Scientist: The target is pyridoxamine 5'-phosphate oxidase from Nocardioides, possibly just one domain of it. The binder is an 86-residue minibinder.

Target sequence: MDSMGASSWTDGGLVELSTDECDRLLATQLVGRIAWNGPQGPTVLPVNFVLDDGEIWFRTTAHSSLAREVDDLPVSFQVDGIDEFTRSGWSVLVRGTAHLVYDATRIPRTWPGFETWPAGSHALHVVVDRREITGRRLLAS

Starting binder sequence: SEEARQQQLQGYLQYIAKVVQLLVEAEKAGETETAALIASRAKQLIRQMMAVLGLSYEDVAAKMREELGGDEESFQKLLELLREMQ

Structure prediction before any mutation:
Amino acid sequence: MDSMGASSWTDGGLVELSTDECDRLLATQLVGRIAWNGPQGPTVLPVNFVLDDGEIWFRTTAHSSLAREVDDLPVSFQVDGIDEFTRSGWSVLVRGTAHLVYDATRIPRTWPGFETWPAGSHALHVVVDRREITGRRLLAS
Amino acid sequence: SEEARQQQLQGYLQYIAKVVQLLVEAEKAGETETAALIASRAKQLIRQMMAVLGLSYEDVAAKMREELGGDEESFQKLLELLREMQ
């Protein structure tokens, strides 16, 4: 006998994604959200990112609060694809630790062409060393 | 400028190629519903590229033929997506 939760799941409910499915969906995105506990509470910012050997990489400015607040600390990283019209989609969450990376030999060589840094600015590279990836999809009823 | 346009085009082509390859992988893995989500993403990117750069479906097929190179399986998948979009 299906519980009420099971019936809701059947009519467009949430389905947990496997790790492999999460990895594939993560790889389809160019923008994600980095989340951390800052001095003023939980903070979330969108960033352009790349995947390199399963790790999430993004760039920030040397003067950003993100650079000061996340180094060697726990973070979450999130991507999604949501269709508001059909009320369907998916979300993937990565939990891990962020590190500032200065060693040029570790930095990924290929980045999306959609991000432009002003002349004279210095980008800092951040890697998220993931511990856990989970995800869900919501099917339209 | 023409240089900025070409850089933008190359970015789209490379990214679409990657998403189409992920679609093929998902299908081979039997991830039918996840493959549908990836296919939707690929179509979204193709429509966006066409609108921003003024490309036809024929233009997309030709450029993606070059971008995918000898990856015939991915190119055939790309053609299937284009047919579905028309």

What is the site like?

Colleague: It centers on a target helix bearing charged D20, E21 and R24, followed by L25, A27 and T28. Loop residues Q29, L30 and L139 and strand residues W90 and R137 lie nearby. The binder meets it with helix 1, helix 2 and the loop between them. Every structure here, and every gain, loss or tie, is a computational estimate rather than a measurement.

Scientist: Call the best binder so far the reference, beginning with the starting sequence. What is the expected effect of Y15K/E33S on binding?

Colleague: It is expected to diminish binding greatly. Binder Y15, on helix 1, lies against target T28, Q29 and L30 and hydrogen-bonds to their backbone, while E33, on helix 2, forms a salt bridge with target R137. The candidate has no reliable placement. Losing the ring, the negative charge or both could be responsible.

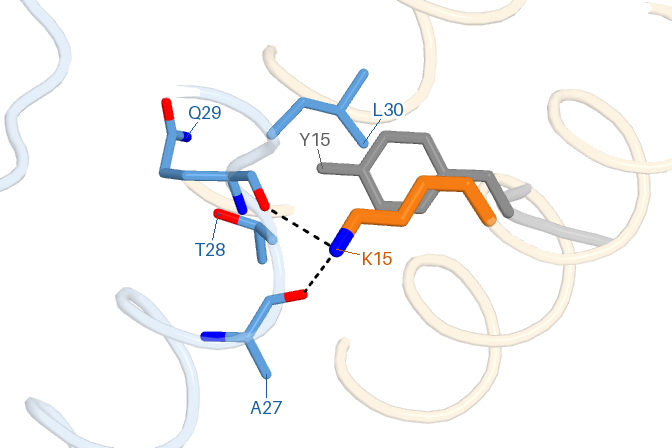
Y15K beside target T28, Q29 and L30, with the old side chain gray, the new one orange and target residues blue. These views use one predicted model apiece and draw its polar contacts as dashes; the discussion ignores those that don't recur across predictions.

Scientist: Does E31D/E33Q show enhanced affinity over the reference?

Colleague: No, predicted affinity is much diminished, and the binding mode becomes uncertain. E31, in the binder's loop, pairs with target R24 despite sitting near acidic D20 and E21. Aspartate shortens its reach, and glutamine at 33 removes the charge facing target R137, so both salt bridges may suffer.

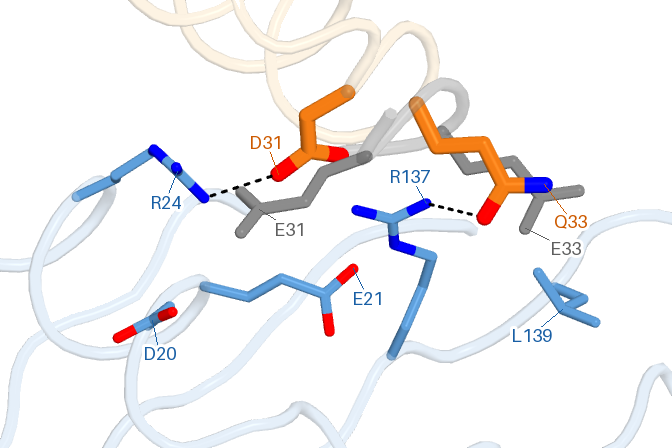
E31D/E33Q with target D20, E21, R24 and R137.

Scientist: In what direction, if any, would A26V/E31M move binding?

Colleague: Sharply downward in the prediction. Binder A26, on helix 1, only grazes target R24, and valine adds bulk there. Methionine at 31 avoids repulsion from the target's acids but gives up the salt bridge to R24. No dependable complex emerges to show which matters more.

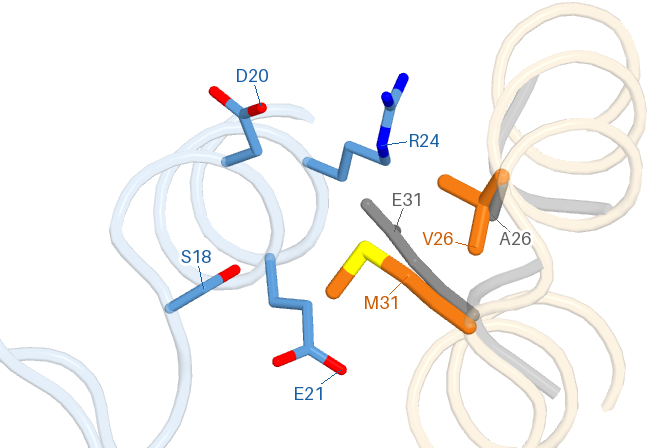
A26V/E31M overlaid on the reference pose, near target D20, E21 and R24.

Scientist: What should we expect from Q7A/L37F?

Colleague: Enhanced binding is expected, and this becomes the reference. Binder position 7 has no lasting target contact in either form. On helix 2, L37 rests against target L25, W90 and R137; phenylalanine keeps L25 and W90, while binder L22 loses touch with target T28. An aromatic ring plausibly suits that hydrophobic patch, though the two edits aren't separated.

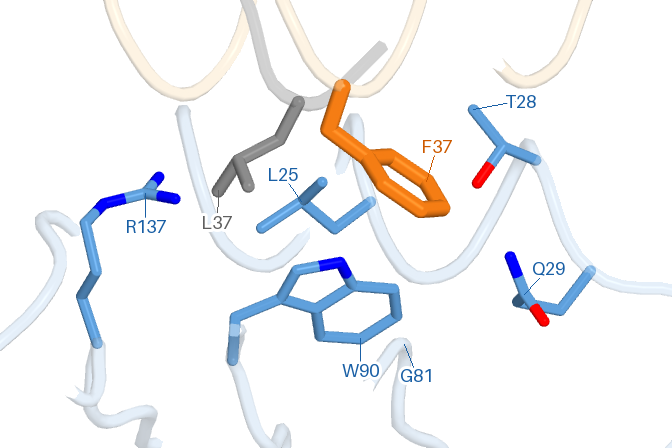
L37F among target L25, W90 and R137.

Scientist: Does L23A/V52R improve on that affinity?

Colleague: Yes, the modelled affinity is enhanced, and both edits carry forward. Neither binder position, 23 on helix 1 or 52 on helix 2, engages the target steadily before or after. The contacts don't explain this gain.

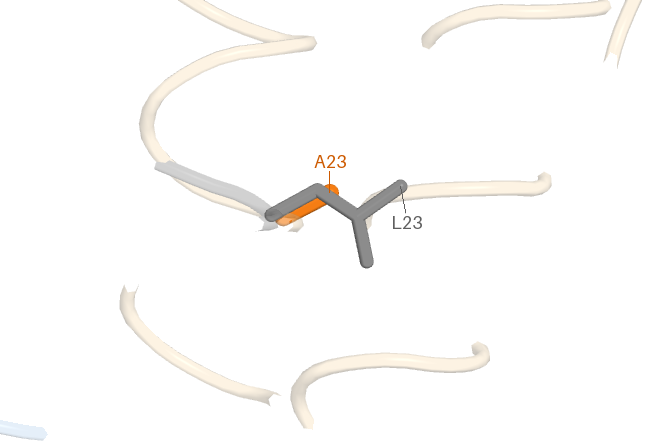
L23A, with no target residue close enough to draw.

Scientist: Which way would L22D/E31M move binding?

Colleague: Far downward, by the prediction. Binder L22, on helix 1, rests on target R24 and A27. Aspartate might seem a match for arginine, but it removes a nonpolar surface, and E31M again removes an existing salt bridge to R24. The candidate finds no convincing position.

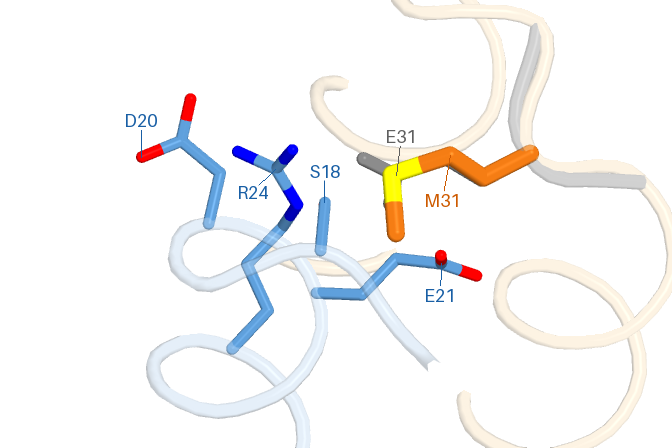
E31M overlaid on the reference pose, near target D20, E21 and R24.

Scientist: What is the expected effect of Y15N/R41Y?

Colleague: Binding is expected to fall steeply. In this reference, binder Y15 lies against target L30 and W111, and both Y15 and R41, on helix 2, hydrogen-bond to the backbone of target T28. Asparagine is short and has no ring, while tyrosine lacks arginine's flexible reach. Disturbing both bonds could explain why the placement becomes unreliable.

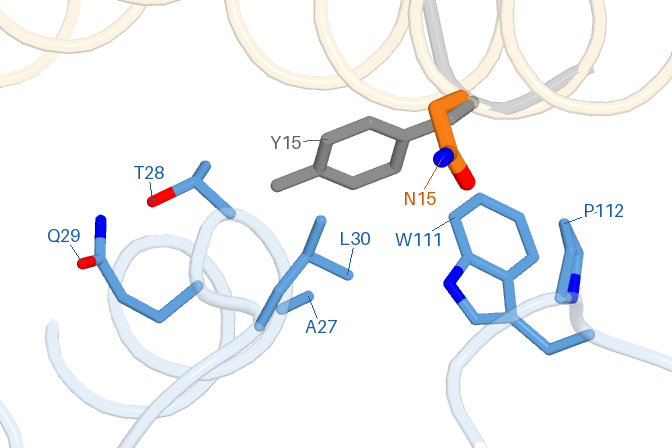
Y15N overlaid on the reference pose, beside target T28, L30 and W111.

Scientist: Is affinity enhanced in A26K/E33Y?

Colleague: No, it is predicted to be greatly diminished, with no settled binding mode. Lysine at binder position 26 puts a positive charge near target R24. Binder E33 touches target R137, though without a salt bridge in this reference, and tyrosine makes it bulky and neutral. Both changes look like poorer electrostatic matches for arginine.

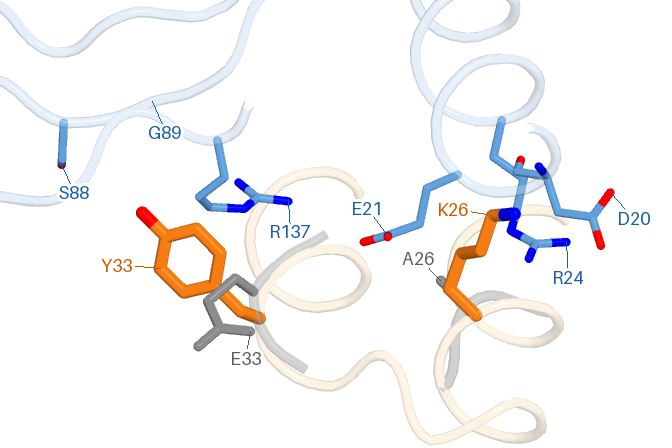
A26K/E33Y overlaid on the reference pose, with target R24, G89 and R137.

Scientist: Where would F37N/I38Y take binding?

Colleague: Steeply downward in the model. These neighbors on binder helix 2 supply hydrophobic contact, F37 to target W90 and I38 to target T28. Asparagine replaces the ring with a small polar group, and tyrosine may be too large at 38. Without a trustworthy complex, both explanations remain inferences.

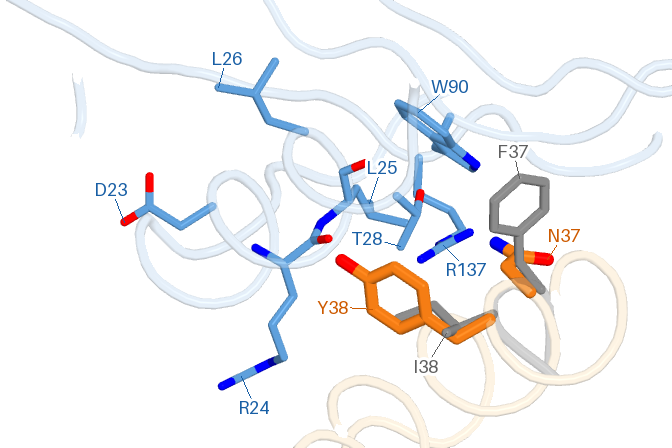
F37N/I38Y overlaid on the reference pose, with target L25, T28 and W90.

Scientist: What effect is expected from K18R/L22R?

Colleague: A large loss of binding is expected, and the docking is uncertain. Binder K18, on helix 1, just brushes target W111, and arginine preserves its charge. L22R is the more drastic change, placing a positive group where leucine lies against target R24 and A27. Repulsion is plausible, but unproven by this pair.

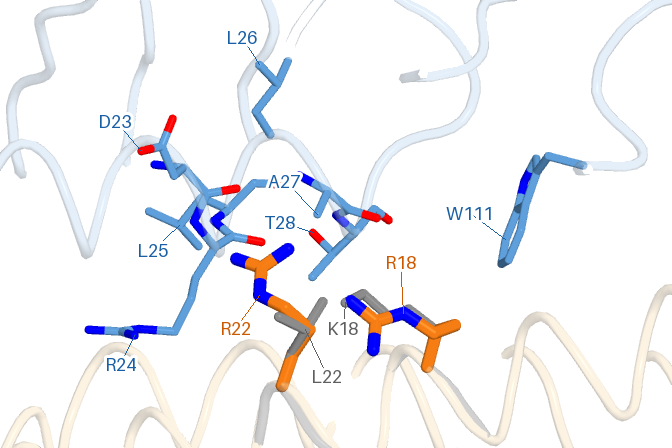
K18R/L22R overlaid on the reference pose, with target R24, A27 and W111.

Scientist: Does Y15H/S56G show enhanced affinity?

Colleague: Yes, predicted affinity is enhanced, making this the reference. Histidine at binder position 15 keeps the hydrogen bond to the target's T28 backbone and the contact with L30, and it rests on T28 in place of W111. Binder F37 also gains contact with target R137. A compact ring able to hydrogen-bond seems to fit here, although S56G, in a binder loop with no steady target contact, may contribute indirectly.

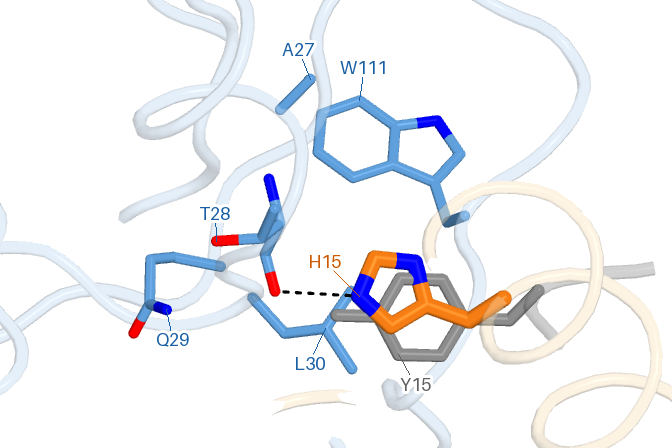
Y15H beside target T28, L30 and W111.

Scientist: In what direction would L22R/E33P move binding?

Colleague: The prediction points far downward, with no credible placement. Arginine again replaces the binder leucine lying on target R24 and A27. Binder E33 now touches target L139 and forms a salt bridge with R137. Proline cannot make that bridge and may also distort the start of helix 2.

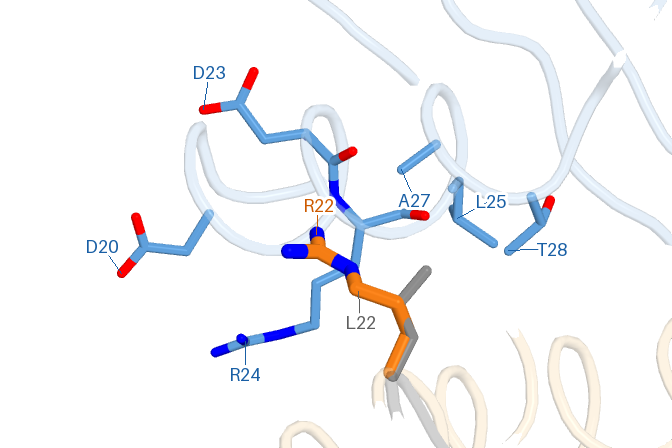
L22R overlaid on the reference pose, near target R24 and A27.

Scientist: What is the expected effect of E25D/E31R?

Colleague: It is expected to diminish binding severely. Binder E25, on helix 1, and E31 both form salt bridges with target R24. One is shortened and the other reversed in charge. Arginine at 31 could in principle pair with target E21, but no reliable complex appears, which suggests that satisfying R24 matters more.

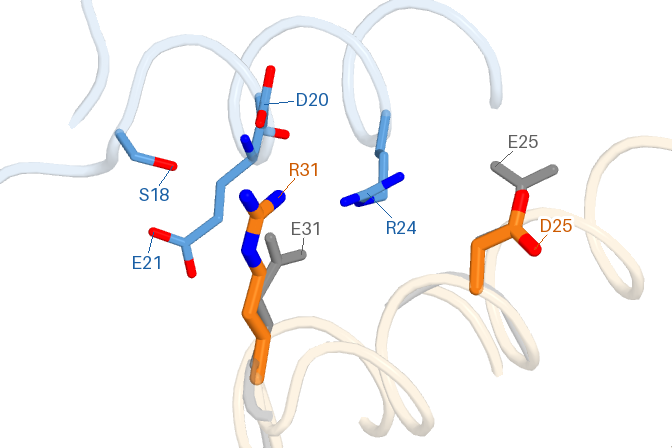
E25D/E31R overlaid on the reference pose, with target D20, E21 and R24.

Scientist: Does A26G/E33D have enhanced affinity over the reference?

Colleague: No, computed affinity is comparable, so the reference stays. Binder G26 skims target R24, as alanine does. D33 loses contact with target L139 but keeps the salt bridge to R137. Binder E31 gains contact with target R24 while also nearing the like-charged D20. A shorter acid is evidently tolerated at 33, at least alongside this glycine.

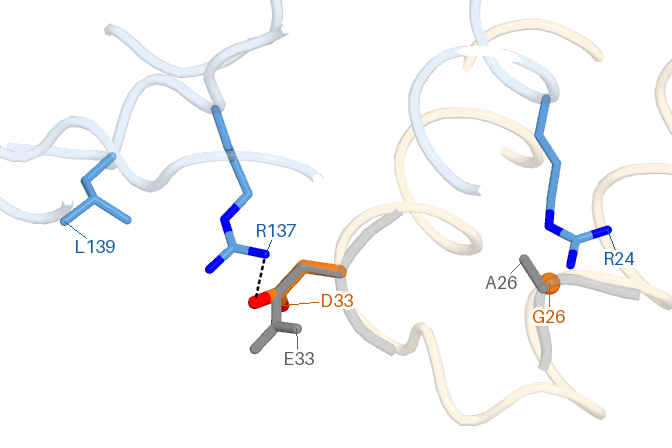
A26G/E33D with target R24, R137 and L139.

Scientist: Which way does E25Y/E33W shift binding?

Colleague: Strongly downward, as modelled. Binder E25 pairs with target R24, and E33 with target R137. Aromatic rings can stack against arginine, but this candidate has no dependable binding mode. The added bulk apparently doesn't make up for the lost charges.

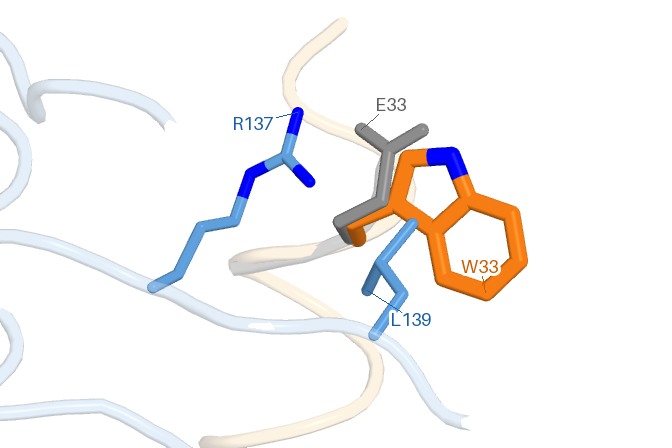
E33W overlaid on the reference pose, beside target R137 and L139.

Scientist: What is expected of L22S/R41Y?

Colleague: Much weaker binding is expected, with the binder sitting differently. Binder L22 lies on target R24 and A27, whereas S22 only brushes target P112. R41 hydrogen-bonds to the target's T28 backbone, whereas Y41 rests on target V50. The new contacts seem a poor exchange, and either edit could drive the shift.

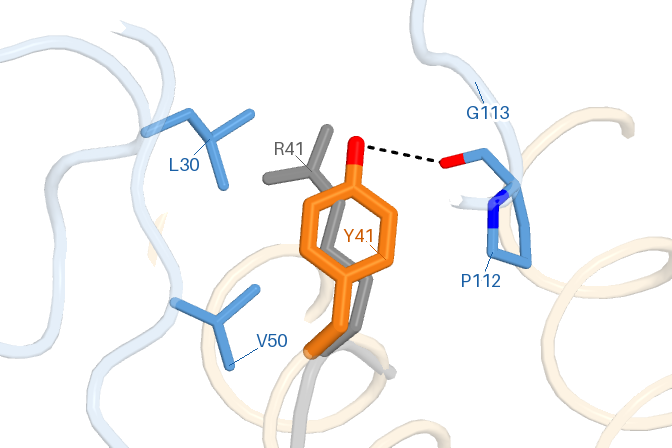
R41Y with the reference binder overlaid on the new pose, near target L30, V50 and P112.

Scientist: Does L22I/I38W enhance affinity?

Colleague: No, predicted affinity drops a long way, and the placement is unresolved. Binder L22 meets target R24 and A27, and I38 meets target L25 and T28. Both stay hydrophobic, so shape is the likely problem: isoleucine branches closer to the backbone, and tryptophan may crowd the target helix.

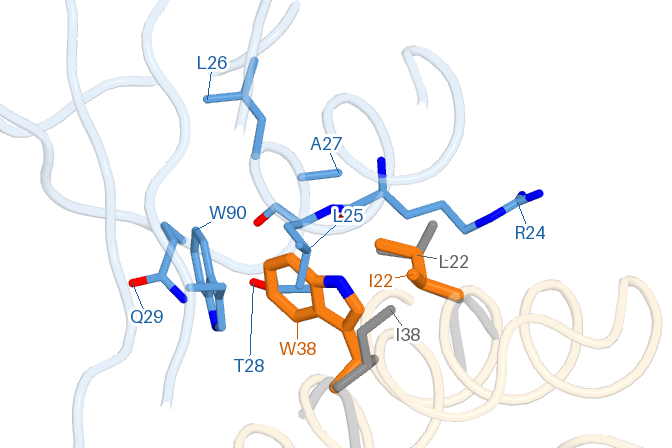
L22I/I38W overlaid on the reference pose, with target R24, L25, A27 and T28.

Scientist: In what direction would E31D/I38D move binding?

Colleague: Far downward in the prediction, with no convincing complex. Aspartate at binder position 31 may struggle to reach target R24. At 38, it puts a charge against target L25 and T28, where shedding water would be costly without a positive partner.

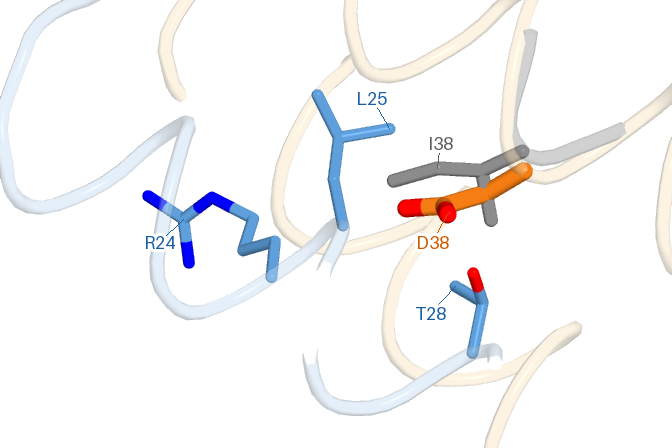
I38D overlaid on the reference pose, beside target R24, L25 and T28.

Scientist: Which design is best overall?

Colleague: The one carrying Q7A/Y15H/L23A/L37F/V52R/S56G. It is predicted to bind far better than the starting binder, and its interface is modelled with confidence.

Final binder sequence: SEEARQAQLQGYLQHIAKVVQLAVEAEKAGETETAAFIASRAKQLIRQMMARLGLGYEDVAAKMREELGGDEESFQKLLELLREMQ

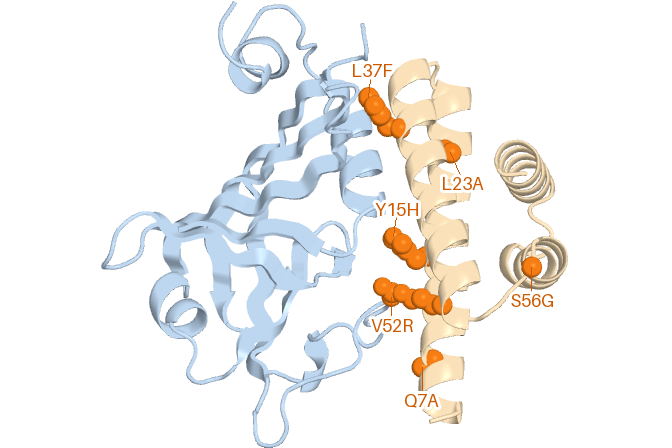
The final complex, with the target pale blue, the binder pale orange and side chains that differ from the start as orange spheres.

Scientist: What does this target want from a binder?

Colleague: The predictions favor a snug nonpolar face against the target helix. Binder V19 meets target T28, L22 meets R24 and A27, and I38 meets L25 and T28. Beside them, an aromatic ring at binder position 37 covers target G89, W90 and R137.

They also favor hydrogen bonds to the target's T28 backbone, from histidine at binder position 15 and arginine at 41, and one from binder T34 to target E21. The target's arginines are best met by acids: glutamates at binder positions 25 and 31 for R24, and glutamate or aspartate at 33 for R137.

The predictions argue against removing those charges, shortening the acids facing R24, losing the ring at 15 or 37, putting tyrosine at 41, or placing polar or differently shaped side chains at 22 and 38. Because the edits come in pairs, each of these single-position preferences remains an inference.